# A nanobody against a STAS domain-containing protein

The surface that this nanobody covers on its target, a STAS domain-containing protein, combines an acidic loop, a phenylalanine on a neighbouring loop and parts of nearby helices. All structures here are computed, so every effect on binding is a prediction rather than a measurement.

Target sequence: MQMEQQVTVLQDKDGVRVIECAGEFDQDTLPPLKAATTEAAGDPALRRIVLDVSRVTFADSAMLNTLLMLLRSGRLVLAGPIPVQLDRLMEITQCRALFTTADSMEAARNRQQARPPQAALPAR

Starting nanobody: QVQLVESGGGLVQAGGSLRLSCAASGSIFNIYKMGWYRQAPGKQRELVAAIYSGGSTIYADSVKGRFTISRDNAKNTVYLQMNSLKPGDTAVYYCNLKQRRDYYLDDYWGQGTQVTVSS

A model of the two together, with the target as the first chain:
Amino acid sequence: MQMEQQVTVLQDKDGVRVIECAGEFDQDTLPPLKAATTEAAGDPALRRIVLDVSRVTFADSAMLNTLLMLLRSGRLVLAGPIPVQLDRLMEITQCRALFTTADSMEAARNRQQARPPQAALPAR
Amino acid sequence: QVQLVESGGGLVQAGGSLRLSCAASGSIFNIYKMGWYRQAPGKQRELVAAIYSGGSTIYADSVKGRFTISRDNAKNTVYLQMNSLKPGDTAVYYCNLKQRRDYYLDDYWGQGTQVTVSS
Repeated sequence: MQMEQQVTVLQDKDGVRVIECAGEFDQDTLPPLKAATTEAAGDPALRRIVLDVSRVTFADSAMLNTLLMLLRSGRLVLAGPIPVQLDRLMEITQCRALFTTADSMEAARNRQQARPPQAALPAR
Repeated sequence: QVQLVESGGGLVQAGGSLRLSCAASGSIFNIYKMGWYRQAPGKQRELVAAIYSGGSTIYADSVKGRFTISRDNAKNTVYLQMNSLKPGDTAVYYCNLKQRRDYYLDDYWGQGTQVTVSS
């Protein structure tokens, strides 16, 4: 059994769109995610975009660039737990603190308690 | 230090079939994915199909339902069964193998095999 949906867009609720990611993300698998995130970022009715990354098994720099582009919407919350490989990629590239994160999809939907991004990171 | 040997290309009539093979050898330790990409004259190289180490597959929309990728792990070989071929499938087909490092992928390419579909 090898077929698994890698990007699932959930029905909007209370102005929140949830996009679930699973599996490997590279140039070949990113187009559905880029389409979903572009559509979400362009929808003025949304107050929050939740990207659930808890099932991501590999991410490269193209995936990280996609996350950074979505970050520009000002409405992104990453729902974890953040997988170790993705967390390390964000650390080595010095962008981890740019993202608002929550410990679960449900926490991200109700983000009154989610950790805000840091205001600045040292440049490398 | 990884060699990819492609075979199975050629000339075929529209509606016909071909099976491509790509055997990998050398310093193979942590395959992330193997796949087929194609390039027609004047166009950018594009994904055709890939199979990931966990067995997941991906296909370009233009080949879904007509092409099937498969892998023989014991031989480090990937196959592309191409059915219902169309003139638009004419291209050089390249085998690609990516190996996982800590934070990036090492990339290996075959020399390519020509597939020509005549009408």

Residues are numbered sequentially along each chain, without an antibody scheme. At the start, binder Tyr32 and Tyr52 hydrogen-bond to target Asp26, and binder Lys33 forms salt bridges with target Asp26 and Asp28. In the binder's CDR3 loop, Arg100 and Leu105 rest against target Phe58, and Tyr103 against target Arg88.

Each mutant is built on and compared with the baseline, the best design so far. All changes are in the binder.

## Y32F

Problem: What happens when Tyr32 in CDR1 loses its hydroxyl?

Solution: The modelled interaction gets much weaker. Phenylalanine still lies against target Glu24 and Phe58, but loses both the hydrogen bond and the packing with target Asp26. Close engagement of that aspartate seems important.

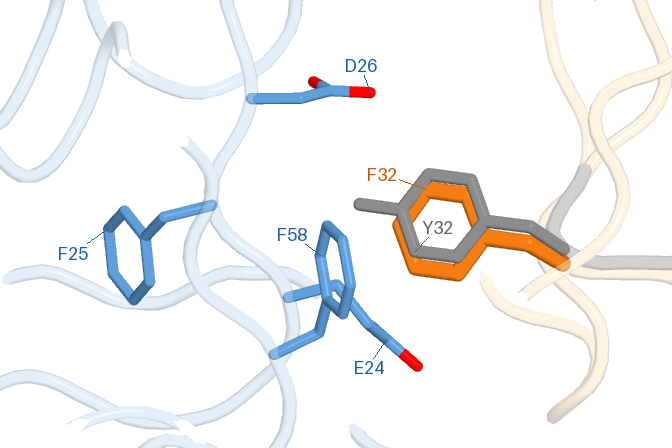
Y32F, with the old side chain in gray, the new one in orange and target Glu24, Phe25, Asp26 and Phe58 in blue. Here and below, any dashes link polar atoms that lie close in one sampled model; the text goes by what most predictions agree on, which may be fewer bonds.

## I58Y, Y104F and L105Y

Problem: How does the binder fare with tyrosines at positions 58 and 105 and phenylalanine at 104?

Solution: It is predicted to bind far more weakly, and has no reliable placement on the target. In the baseline, binder Ile58 touches target Thr29, Leu105 touches target Phe58, and Tyr104 makes no lasting contact. The larger rings may crowd the interface, but no single change can be blamed.

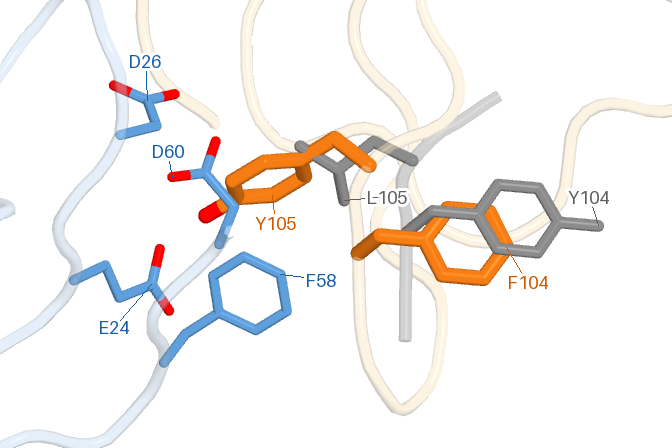
L105Y and Y104F near target Glu24, Asp26, Phe58 and Asp60.

## Y52M

Problem: Can flexible methionine stand in for Tyr52 in CDR2?

Solution: Predicted binding becomes much weaker. Tyrosine lies across target Glu24, Asp26 and Thr29 while hydrogen-bonding to Asp26. The mutant's pose is uncertain, but the missing ring and hydroxyl are a plausible cause.

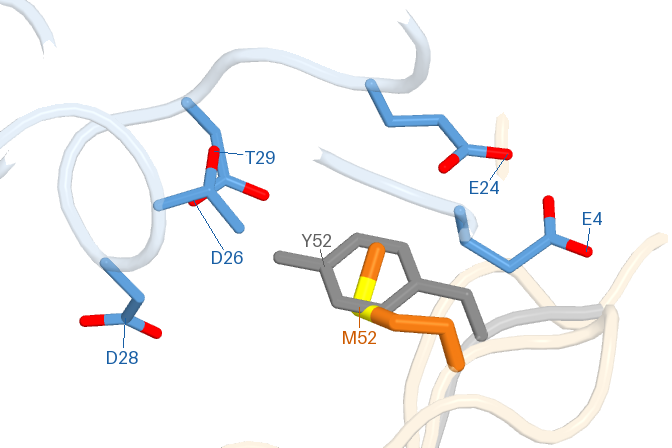
Y52M with target Glu24, Asp26, Asp28 and Thr29.

## Y52A

Problem: What if binder Tyr52 shrinks to alanine?

Solution: The modelled interaction again weakens sharply, and no dependable pose emerges. A methyl group probably cannot span the surface that tyrosine covers, and it offers target Asp26 no hydrogen bond.

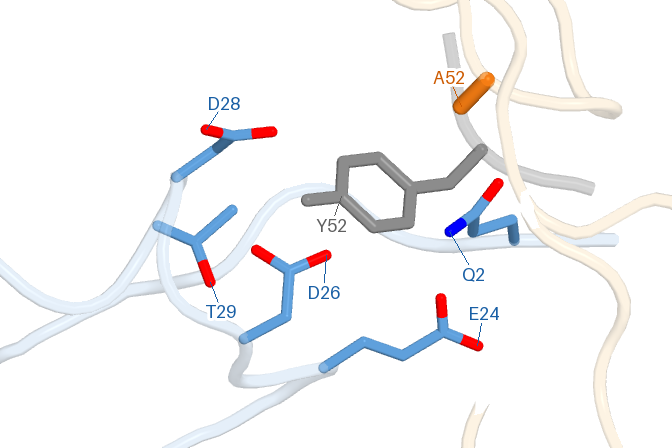
Y52A beside target Glu24, Asp26, Asp28 and Thr29.

## Y32W

Problem: Does tryptophan, a larger aromatic hydrogen-bond donor, suit binder position 32?

Solution: This mutant is predicted to bind much more weakly. Tryptophan keeps the hydrogen bond to target Asp26 and the contacts with Glu24 and Phe58, but no longer packs against Asp26. Binder Tyr52 also loses target Glu24 and Thr29, and binder Ile58 loses Thr29. A donor alone is apparently insufficient, and the bulkier ring may shift CDR2 off its footing.

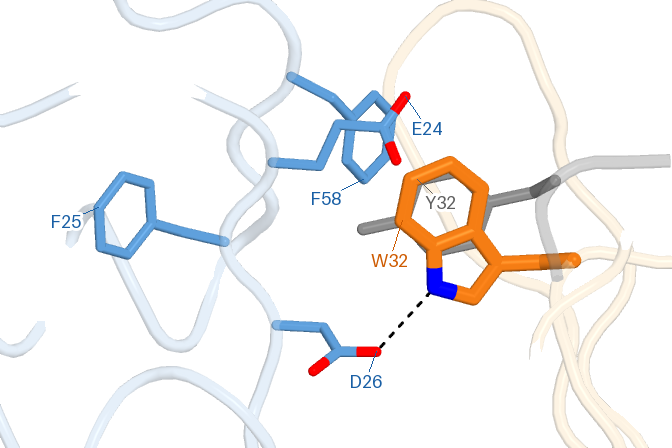
Y32W among target Glu24, Phe25, Asp26 and Phe58.

## Y32M and R100V

Problem: What follows when Tyr32 becomes methionine and Arg100 becomes valine?

Solution: The computed interaction is far weaker, with no trustworthy pose. Methionine cannot reproduce tyrosine's bond to target Asp26, and valine may be too short to reach target Phe58 as arginine does. Either could contribute.

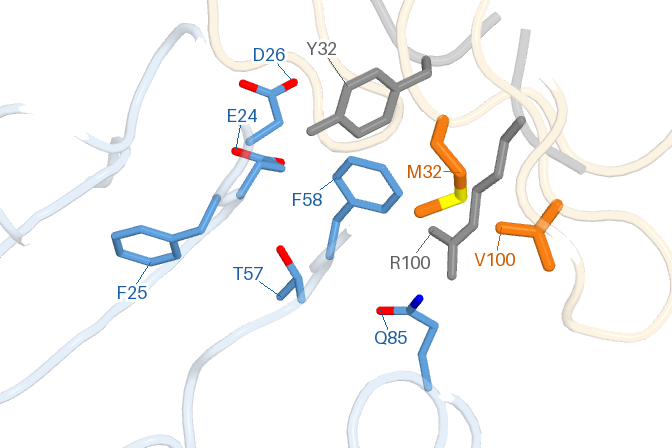
Y32M and R100V with target Glu24, Asp26, Phe58 and Gln85.

## G54V

Problem: What does a valine side chain do in place of Gly54 in CDR2?

Solution: Predicted binding is about the same, and the change is not kept. Glycine has no stable target contact, and valine only grazes target Glu24. There seems to be room here, but little for valine to grip.

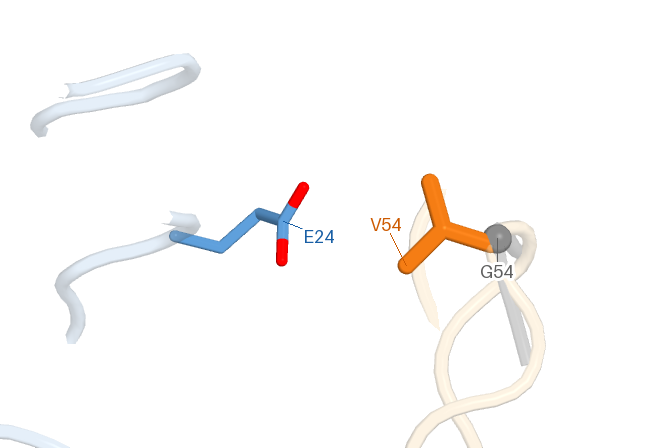
G54V next to target Glu24.

## Y32F and R100L

Problem: How does phenylalanine at binder position 32 perform alongside leucine at 100?

Solution: The pair makes the modelled interaction much weaker and leaves the pose unresolved. Leucine could in principle replace arginine's packing against target Phe58, but it does not rescue Y32F, which already loses target Asp26 when tested alone.

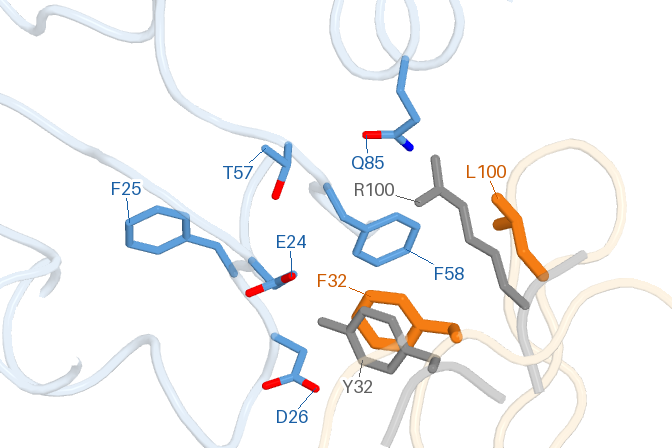
Y32F and R100L near target Glu24, Asp26, Phe58 and Gln85.

## Y32S, S56Y and D102L

Problem: What comes of combining serine at 32, tyrosine at 56 in CDR2 and leucine at 102 in CDR3?

Solution: The mutant is expected to bind far more weakly, and its contacts cannot be assigned. In the baseline, binder Ser56 has no steady partner and Asp102 only brushes target Gln85. Removing Tyr32 from the acidic loop is the likeliest cause, though it is not isolated here.

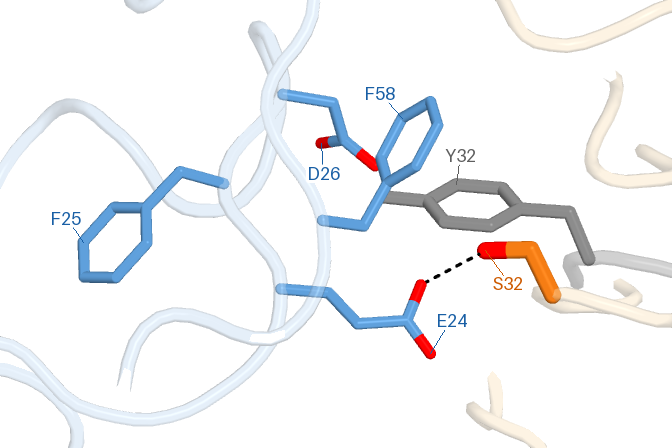
Y32S with target Glu24, Phe25, Asp26 and Phe58.

## Y32V, G54D and L105Q

Problem: How do valine at 32, aspartate at 54 and glutamine at 105 work together?

Solution: The modelled interaction weakens greatly, without a convincing pose. Valine lacks tyrosine's donor for target Asp26, aspartate adds negative charge near target Glu24, and glutamine replaces a hydrophobic partner of target Phe58. Each is a possible liability.

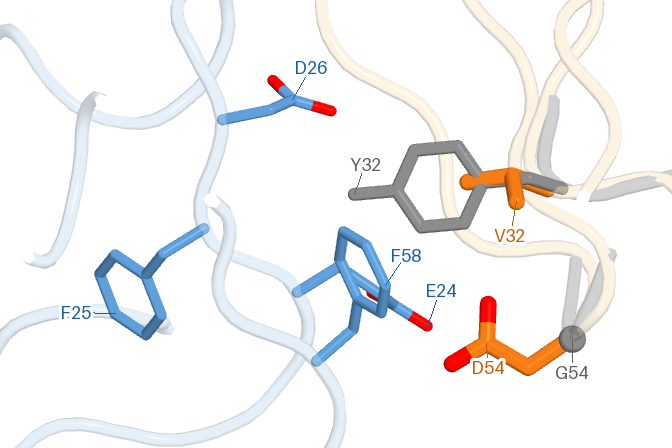
Y32V and G54D, laid onto the baseline's pose, with target Glu24, Phe25, Asp26 and Phe58.

## Y52R

Problem: Binder Tyr52 faces an acidic loop, so how does positively charged arginine do there?

Solution: It is predicted to bind much more weakly, and cannot be placed with confidence. Like methionine and alanine, arginine lacks the aromatic ring that fits against target Glu24, Asp26 and Thr29. Complementary charge apparently cannot replace that fit.

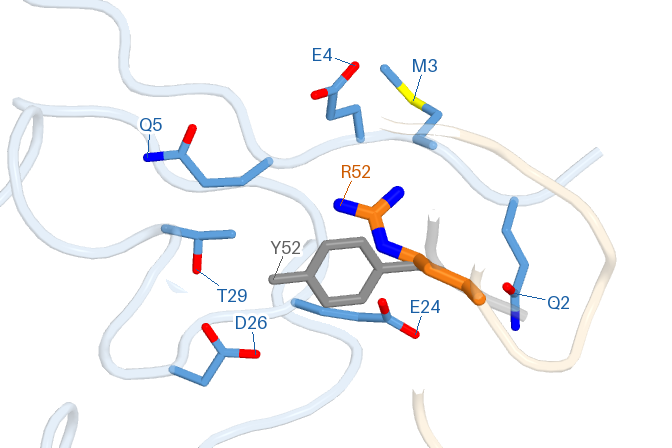
Y52R near target Glu4, Glu24, Asp26 and Thr29.

## Y103I

Problem: What happens when Tyr103 in CDR3 becomes isoleucine?

Solution: The modelled interaction gets stronger, and Y103I enters the baseline. Tyrosine packs against target Arg88 alone, whereas isoleucine also reaches Leu89 and Ile92 on that helix. A compact, branched hydrocarbon probably nests better among these aliphatic side chains. Elsewhere, binder Ser56 gains contact with target Glu4.

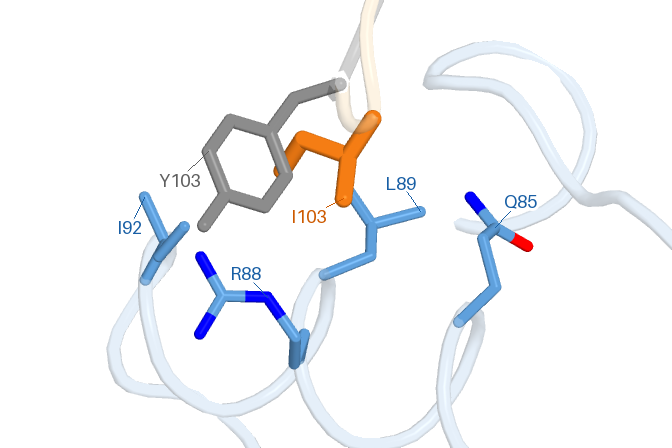
Y103I against target Gln85, Arg88, Leu89 and Ile92.

## Y32L and Y52L

Problem: With Ile103 in place, can leucines replace binder Tyr32 and Tyr52?

Solution: Predicted binding is far weaker than in the baseline, and the pose is unreliable. Leucines retain hydrophobic bulk but remove both rings and both hydroxyls from around target Asp26, which probably undoes that anchor.

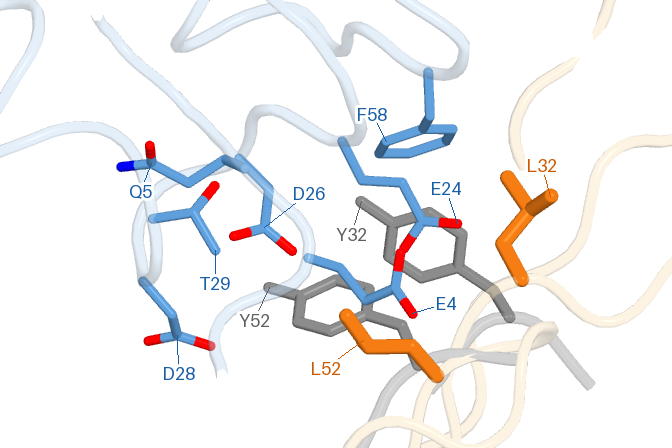
Y32L and Y52L with target Glu24, Asp26, Thr29 and Phe58.

## T57Y and R100Y

Problem: What do tyrosines do in place of binder Thr57 in CDR2 and Arg100 in CDR3?

Solution: The mutant is predicted to bind more tightly, and both changes carry forward. Where threonine has no steady contact, Tyr57 lies against target Met1 and Gln2, hydrogen-bonds to the Gln2 backbone, and pairs its own backbone with those of Met1 and Met3. Binder Tyr52 and Ser56 gain target Met3, while Ser56 leaves Glu4. Tyr100 keeps arginine's contact with target Phe58. The new hold on the target's N-terminus suggests that position 57 drives the gain, but neither change is tested alone.

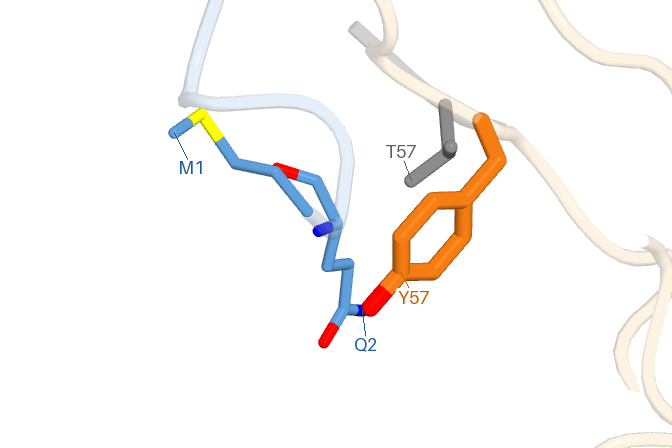
T57Y alongside target Met1 and Gln2.

## Y104L

Problem: What is the effect of turning Tyr104 in CDR3 into leucine?

Solution: The modelled interaction is essentially unchanged, so the baseline stays. Tyrosine skims target Phe58, Leu89 and Ile92, and leucine skims only Leu89. Such marginal contacts probably contribute little.

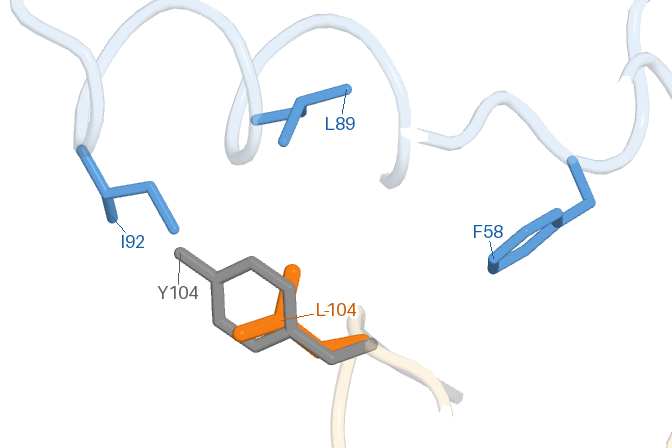
Y104L near target Phe58, Leu89 and Ile92.

## Y59T, Y100R and Y104L

Problem: What if Y104L comes with threonine at 59 in CDR2 and a return to arginine at 100?

Solution: The modelled interaction gets stronger, and all three changes are kept. Neither residue at binder position 59 touches the target steadily, Arg100 meets target Phe58 as tyrosine does, and Leu104 only grazes target Leu89. Binder Gly55 gains a backbone hydrogen bond with target Met1, while Ile103 loses target Leu89. These contacts do not clearly explain the gain. Y104L alone is neutral, which points to the other changes or to the combination.

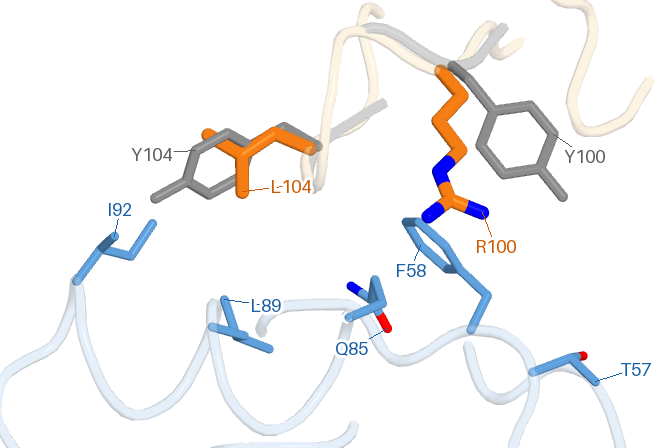
Y100R and Y104L with target Thr57, Phe58, Gln85, Leu89 and Ile92.

## What this target wants from a binder

The best design carries T57Y, Y59T, Y103I and Y104L, and is predicted to bind far more tightly than the starting nanobody, with a confidently modelled interface.

Final sequence: QVQLVESGGGLVQAGGSLRLSCAASGSIFNIYKMGWYRQAPGKQRELVAAIYSGGSYITADSVKGRFTISRDNAKNTVYLQMNSLKPGDTAVYYCNLKQRRDILLDDYWGQGTQVTVSS

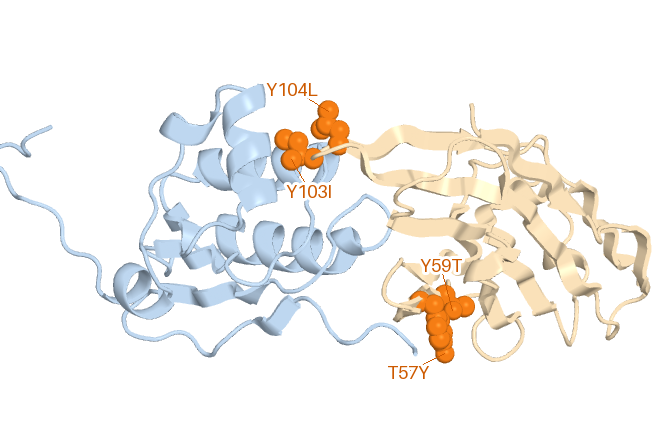
The whole final complex, with the target in pale blue, the binder in pale orange and side chains that differ from the start as orange spheres.

The predictions favor tyrosines at binder positions 32 and 52, each packing against the acidic loop and hydrogen-bonding to target Asp26. Binder Lys33 supplies positive charge for target Asp26 and Asp28, and framework Tyr37 and Leu47 also meet Asp28, although these three positions are never varied.

Around this core, the models favor a branched hydrophobic residue at binder position 103, where isoleucine ends up against target Gln85, Arg88 and Ile92. The best design also runs CDR2 along the target's N-terminus, through Tyr57 and backbone hydrogen bonds, and covers target Phe58 with Leu105 and the long side chain of Arg100.

Above all, avoid replacing binder Tyr32 or Tyr52, since every mutant that does so is predicted to bind far more weakly, even with an aromatic or positively charged substitute. Expect little from single changes that merely brush the target, such as G54V or Y104L.